A minibinder against a Novosphingobium toxin

The starting design was a helical minibinder of 79 residues that lay with its second helix across a toxin from Novosphingobium. Every structure and outcome here reflects how a computer model saw the interface, and none was measured at the bench.

The target, possibly a single domain of the toxin, had this sequence: MRAKCCGKSPKSAAPGVPRIVLSRAARRDLVEIFEYGEAEFGAAAADAYSDAIEERFDRLVDHPLIGEAKDSWGEGVRQLPCNRHRIIYRVLGDTVRIIRILHHSRDVQKYLKT

The binder began as follows: GLAEARKIFLDTANNPGASDEEVKEEAANLLMATKKAYKAGEISKEERVALLKEILSIVTKLKDKDPELADHIKKLIKQ

Backbone model:
């Protein structure tokens, strides 16, 4: 069909790339990780550690399924390590929902129930 | 990017149908985008502080108070 297009040019829209959404608990986890690191190792080290976690979020935006599937923790749950922490997340449509960011020594199932 | 993150945050904050939780979720995204833009040299320190103050102003007015988030933003402003 060669019908003339009569509508406006569509505005540039963001592609259907997944975006990060941090749960309330994950936002608290990030603050606590930074504050602990700042108190123990100073602001520069804490900032670098937080940067590493946020770099993992960028990787998850680009490749949401790179984390290890952990369905025993909950349907669709995945984990991605970052230094001494695990990023616990789920992919929900176009959204990568960060559930928790837990020290690798923690029992994840106990922390997800709270 | 930064401009998109700010637009989504402000649209969410001005949407009467949006929950306070949704506003805080977009605030966190804008905080991360602001940090990236500043470290990349895309915005000045003064522009960074202005963005942080904008976020703080909106977050502190929500009914669902989050004093930890507000204190964190205040700390970032002083850096």
């Amino acid at each position: 069909m060669r019908a003339k297009c009569c509508g406006k040019s569509p505005k540039s829209a963001a592609p259907g790339v997944p975006r990060i959404v941090l749960s309330r608990a994950a936002r608290r986890d990030l603050v606590e990780i930074f504050e602990y690191g700042e108190a123990e190792f100073g602001a520069a080290a804490a900032d670098a550690y937080s940067d590493a976690i946020e770099e993992r979020f960028d990787r998850l935006v680009d490749h949401p399924l790179i984390g290890e599937a952990k369905d025993s923790w909950g349907e669709g749950v995945r984990q991605l390590p970052c230094n001494r922490h695990r990023i616990i997340y789920r992919v929900l449509g176009d959204t990568v929902r960060i559930i928790r960011i837990l020290h690798h020594s923690r029992d994840v199932q106990k922390y997800l129930k709270t | 990017g930064l401009a998109e993150a700010r637009k989504i945050f402000l649209d969410t904050a001005n949407n009467p149908g949006a929950s306070d939780e949704e506003v805080k979720e977009e605030a966190a995204n804008l905080l991360m985008a602001t940090k990236k833009a500043y470290k990349a040299g895309e915005i000045s320190k003064e522009e960074r502080v202005a963005l942080l103050k904008e976020i703080l102003s909106i977050v502190t007015k929500l009914k669902d108070k989050d004093p930890e988030l507000a204190d964190h933003i205040k700390k970032l402003i002083k850096q």

Along that second helix, the charge changed from one end to the other. The binder's E21 paired with the target's R24 and R27, E25 with R97, and E26 with R19. In the middle, binder N29 hydrogen-bonded to a target strand, while A28 and M32 rested against target side chains. Farther along, the binder's K35, K36 and K39 faced an acidic stretch of the target made of D47, D51, E54 and D58. A loop and the fourth helix widened the footprint, with binder D64, E68 and H72 meeting target R24, R28 and V31, respectively.

Each mutant was made from the best design so far, which I will call the parent sequence, and was compared with it. All substitutions were in the binder.

The first mutant combined K35N and K75R. K35 had formed salt bridges with the target's D47, D51 and E54, while K75, in the fourth helix, only grazed target E35. The pair was predicted to bind far worse, and the binder could no longer be placed reliably. A short, neutral asparagine probably could not stand in for a lysine among so many carboxylates, although the two substitutions were not separated.

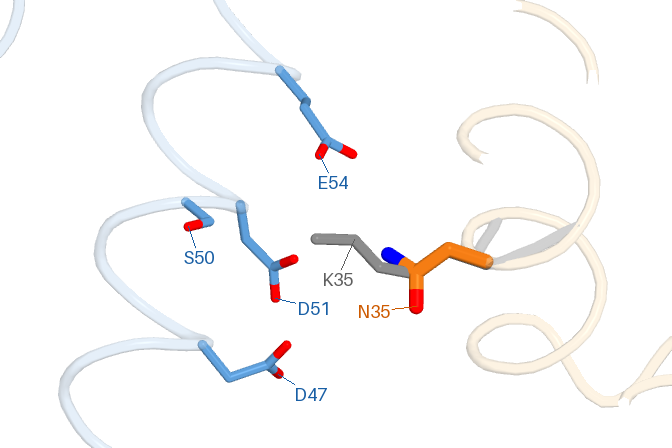
K35N, laid onto the earlier design's pose near target D47, D51 and E54, with the old side chain gray, the new one orange and the target's residues blue. Here and below, any dashes link polar atoms that lie close in one sampled model; the text goes by what most predictions agree on, which may be fewer bonds.

Next came T60S with Q79R. T60, in the third helix, had no lasting contact with the target, and Q79, at the binder's end, brushed the target's F34 and E38. The result was a predicted gain, and this mutant became the parent sequence. S60 remained out of contact, R79 lightly touched target D47, and binder K24 now lay near the like charge of target R27. An arginine may suit the acidic stretch, but such faint contact explains little, and neither substitution can be credited alone.

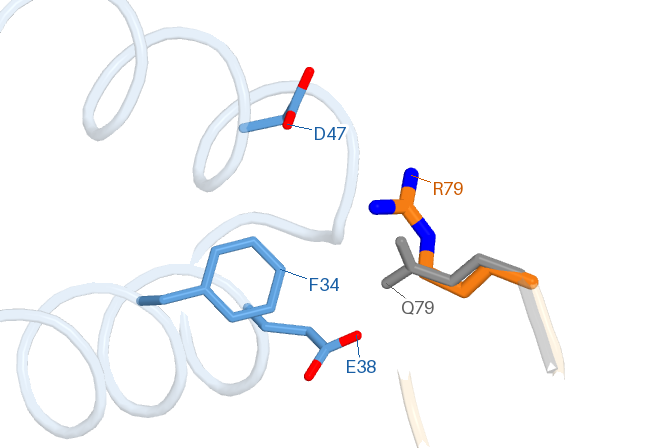
Q79R with the target's F34, E38 and D47.

A3E changed an alanine in the first helix that made no consistent contact with the target. Predicted binding stayed about the same, so the parent sequence was kept. The glutamate found no partner either, though binder K24 was no longer close to target R27.

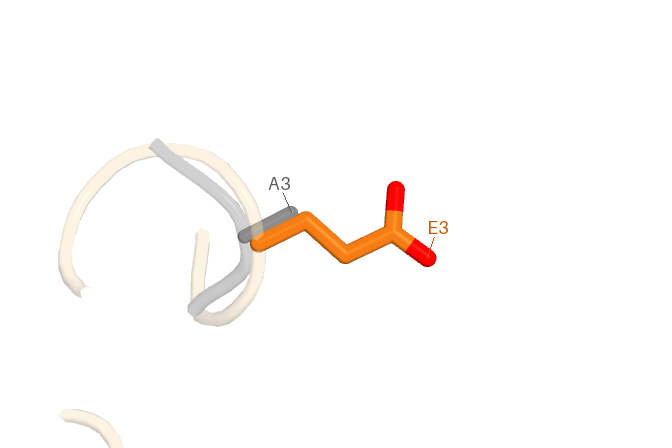
A3E, with no target residue near enough to draw.

N29D replaced the second-helix asparagine that hydrogen-bonded to the backbone of target I20. The predicted effect was strongly negative. Aspartate kept no stable contact with the target. The two side chains have nearly the same shape, but asparagine's amide can donate a hydrogen bond and a carboxylate cannot, so the strand probably needed a donor here.

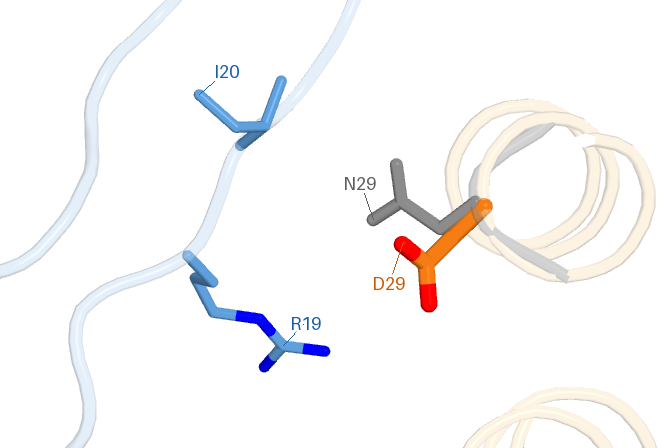
N29D beside the target's R19 and I20.

Another mutant paired E4F with E25D. E4, in the first helix, had no regular target partner, whereas E25 lay against target V21 and formed a salt bridge with R97. A large predicted loss followed, and no trustworthy arrangement of the complex emerged. Aspartate keeps the charge but is a carbon shorter, which may have put those partners out of reach. A contribution from E4F cannot be excluded.

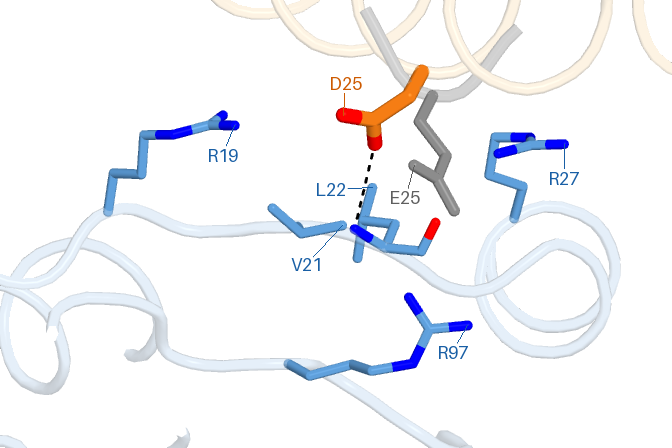
E25D among target residues including V21, R27 and R97.

L51I exchanged a leucine for its isomer at a third-helix position that did not engage the target. The predicted effect was neutral, and the substitution was not retained. Isoleucine also stayed out of the interface, while binder K24 again lost its proximity to target R27.

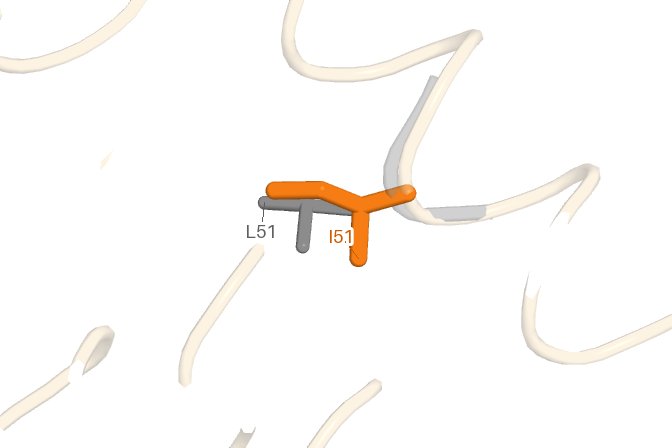
L51I, with no target residue close enough to be shown.

K35I and K36R then altered neighbors in the second helix. The lysine at 35 had paired with target D47, D51 and E54, and the one at 36 with D58. Together they were predicted to impair binding severely, leaving the binder's placement uncertain. Arginine preserves a positive charge, so the likelier cause was a hydrophobic isoleucine facing the acidic patch. That reading agreed with the first mutant, though neither isolated position 35.

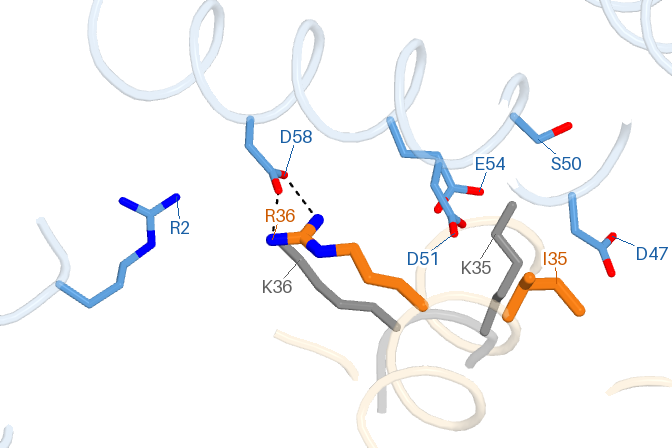
K35I and K36R with target residues including D47, D51, E54 and D58.

M32Y put an aromatic ring in the middle of the second helix, where methionine had nestled against the target's L22, E54 and F57. This mutant was predicted to bind much worse. Tyrosine leaned on E54 and hydrogen-bonded to its backbone and to D58, but the contacts with L22 and F57 were gone. New polar bonds apparently did not repay the loss of a flexible, nonpolar side chain fitted to a hydrophobic patch.

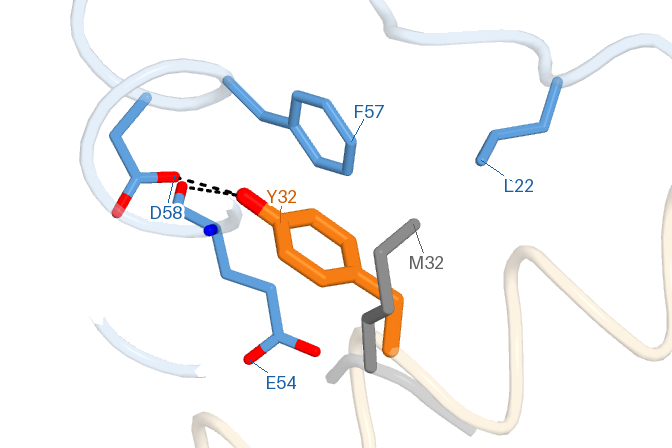
M32Y with the target's L22, E54, F57 and D58.

In P67E, the residue replaced was a fourth-helix proline with no sustained target contact. Binding was predicted to be essentially unchanged, and the parent sequence stood. The glutamate did not engage the target, suggesting that added negative charge did little without a partner in reach.

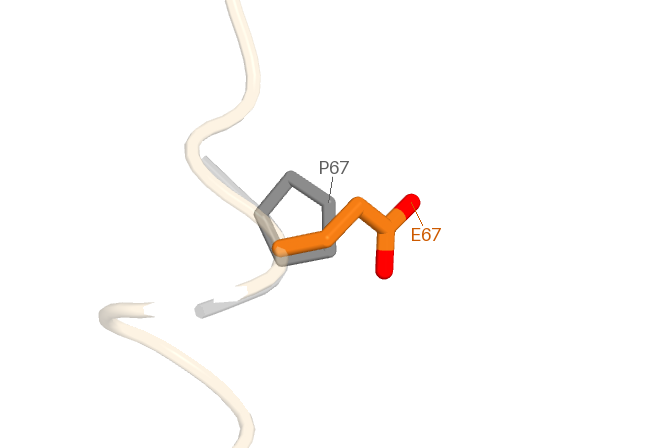
P67E, with no target residue within drawing distance.

N29W and K35N came together, at the asparagine that bonded to the backbone of target I20 and the lysine that met the target's acidic patch. The predicted loss was large. With no dependable pose, there were no new contacts to interpret. Tryptophan may have been too bulky beside the strand, and asparagine at 35 gave up the positive charge, so either could have been responsible.

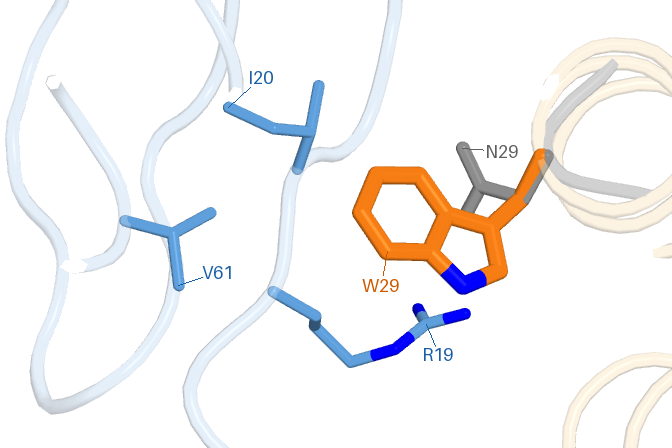
N29W, laid onto the earlier design's pose, with the target's R19, I20 and V61.

I8Y enlarged a first-helix residue that had only skimmed target R19. It made no appreciable difference to predicted binding and was not carried forward. The tyrosine did settle against R19, and binder K24 ceased to lie near target R27, but extra packing at this edge seemed to be worth little.

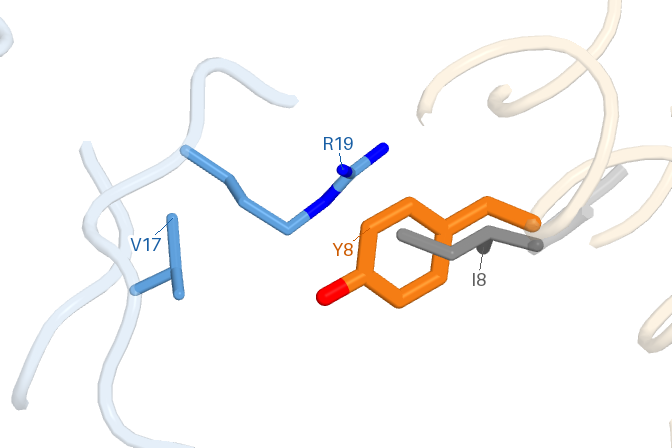
I8Y near the target's V17 and R19.

The following mutant joined I8E to E25T, changing both the isoleucine that brushed target R19 and the glutamate that met target V21 and R97. Its predicted effect was sharply negative. E8 had no lasting contact, and T25 still touched V21 but lacked the bridge to R97. Binder H72 picked up packing against target F34. The missing salt bridge was the likeliest cause, though I8E may have shared in it.

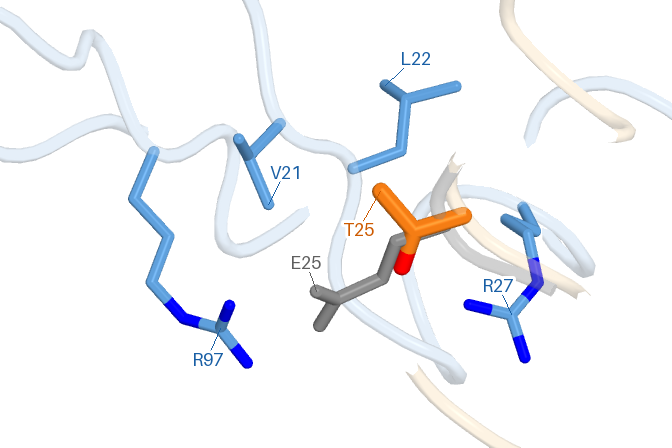
E25T with the target's V21, L22, R27 and R97.

E25Y changed that same glutamate, the partner of target V21 and R97, on its own. The mutant was predicted to bind far worse, and its position on the target was unresolved. Here the loss could be assigned to position 25. Taken with the aspartate and threonine mutants, it suggested that the site needed both the negative charge and the reach of glutamate.

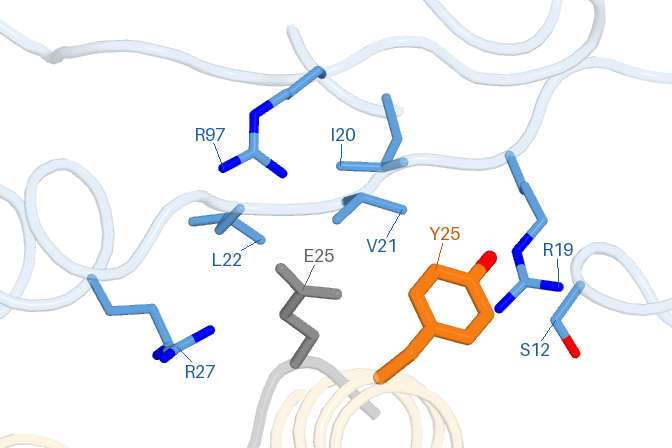
E25Y amid target residues including R19, V21, R27 and R97.

M32S put a small polar residue in place of the methionine that lay against target L22, E54 and F57. It was predicted to impair binding greatly. Serine hydrogen-bonded to E54 but supplied none of the packing. Like the much larger tyrosine, it had traded L22 and F57 for polar contact, which pointed to those hydrophobic residues as the important partners.

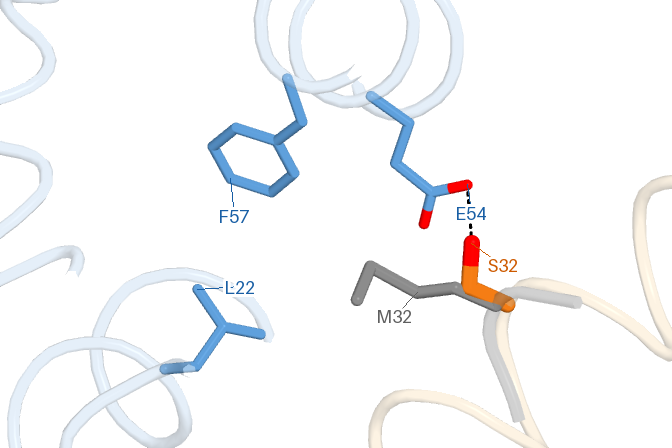
M32S beside the target's L22, E54 and F57.

E26I removed the second-helix glutamate that formed a salt bridge with target R19. The outcome was a steep predicted loss. Isoleucine made no steady contact, and binder M32 also lost its packing against target L22. The cost may therefore have come from a disturbance along the helix, where a beta-branched residue is less at home, as well as or instead of the missing charge.

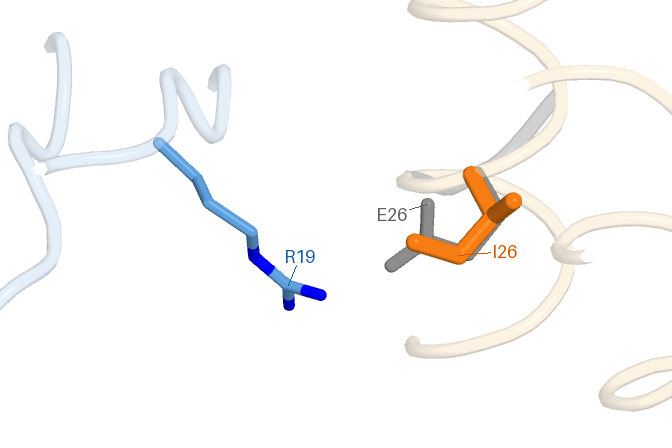
E26I next to the target's R19.

K24S replaced a second-helix lysine that sat close to the target's R24 and R27, both positive like itself. This mutant was predicted to bind better and took over as the parent sequence. Serine just brushed R27, and binder H72 gained packing against target F34. Relief of charge repulsion was the probable reason. Earlier mutants in which the lysine merely lost its closeness to R27 had been neutral, so removing the charge altogether may have been what mattered.

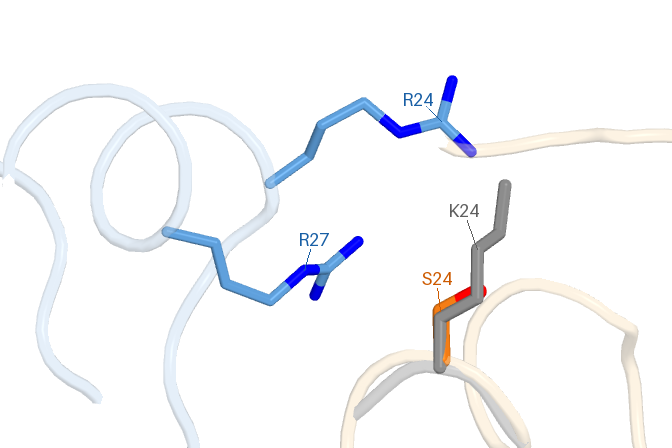
K24S with the target's R24 and R27.

D66E lengthened an aspartate in the loop before the fourth helix, which in the parent sequence formed a salt bridge with target R27. The predicted effect was positive, and the substitution was carried forward. Glutamate kept that bridge and also rested against target R24, plausibly thanks to its extra carbon. Elsewhere, binder K75 gained a bridge to target E38, and binder E68 no longer sat near the like charge of target E32. Binder E21 lost its bridge to R24, however, and binder R79 its packing on target F34, so the gain may have reflected a broader resettling.

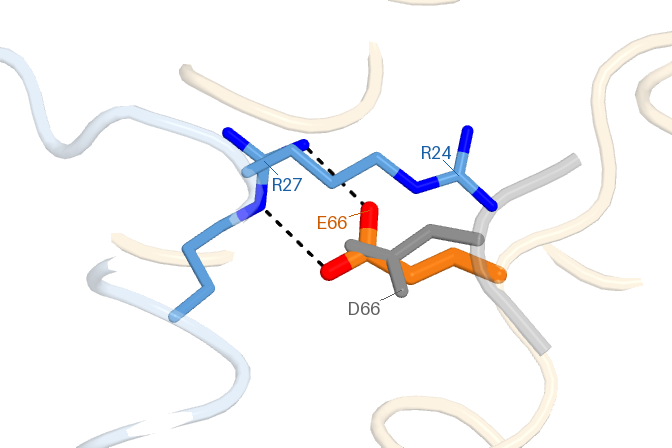
D66E alongside the target's R24 and R27.

I8Q placed a polar side chain where the first helix had grazed target R19. Predicted binding held roughly level, and the parent sequence was retained. Glutamine made no persistent contact, and the bridge from binder K75 to target E38 disappeared, suggesting that neither interaction carried much weight.

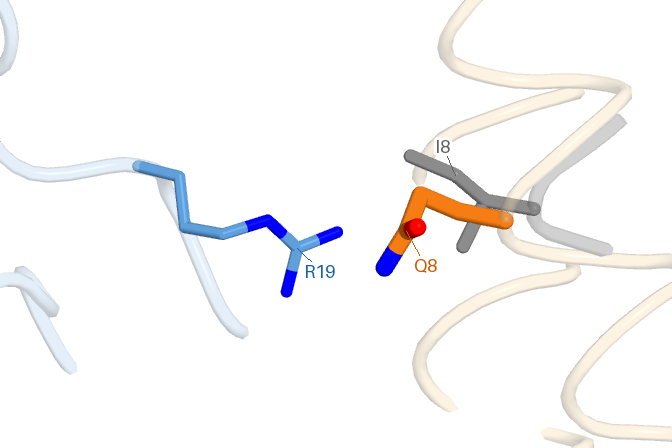
I8Q near the target's R19.

E26M was combined with K65I. E26 had paired with target R19, while K65, in the loop, hydrogen-bonded through its backbone to target R24. There was no clear predicted gain or loss, and neither substitution was kept. M26 lay against target P18, I65 preserved the backbone bond, and binder K75 lost its bridge to target E38. The R19 salt bridge thus appeared dispensable in this setting, despite the result with E26I. Methionine may have compensated through new packing or a better fit to the helix, but K65I and the changed parent sequence clouded the comparison.

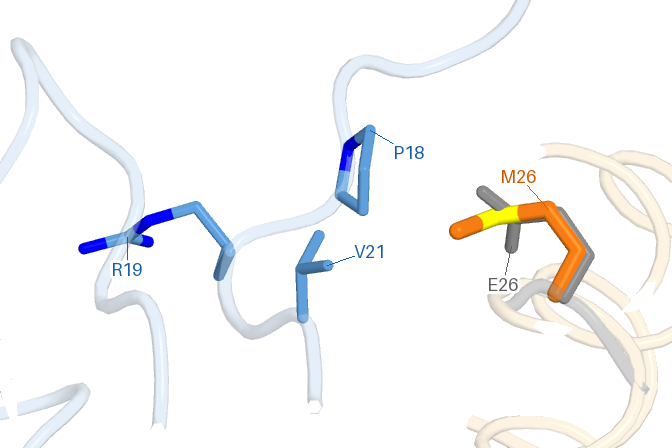
E26M with the target's P18, R19 and V21.

The best design overall was the one that emerged from D66E, carrying K24S, T60S, D66E and Q79R. It was predicted to bind far better than the starting design, with a confidently modelled interface.

Its sequence was: GLAEARKIFLDTANNPGASDEEVSEEAANLLMATKKAYKAGEISKEERVALLKEILSIVSKLKDKEPELADHIKKLIKR

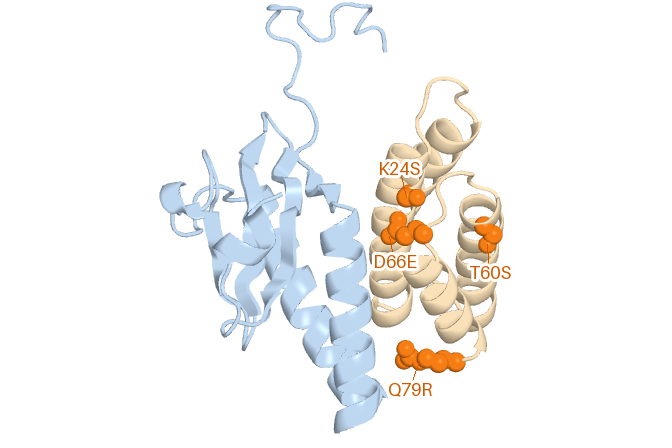
The whole final complex, with the target pale blue, the binder pale orange and the side chains that differ from the start shown as orange spheres.

So what did this target want from a binder? Above all, the predictions favored a second helix matched to the surface beneath it. That meant glutamate at 25 for target V21 and R97, asparagine at 29 for the backbone of target I20, and a flexible, nonpolar methionine at 32 for target L22 and F57. Lysines at 35, 36 and 39 answered the target's D51, E54 and D58. Position 35 looked important, though it was only ever changed alongside another residue. At 26, glutamate paired with target R19, and methionine was tolerated in one combination.

Around the target's R24, R27 and R28, the predictions favored acidic binder residues at 21, 64, 66 and 68, with glutamate preferred to aspartate at 66, and a small neutral residue at 24. At the margin, binder H72 lay against target V31 and F34, while K75 and R79 ended up paired with target E38 and D47. Single substitutions at binder positions 3, 8, 51 and 67 made little predicted difference.

The predictions argued against a positive charge at 24, a shorter or uncharged residue at 25, isoleucine at 26, aspartate at 29, and giving up the lysine at 35. They also argued against exchanging the hydrophobic packing at 32 for hydrogen bonds, whether the new side chain was large or small.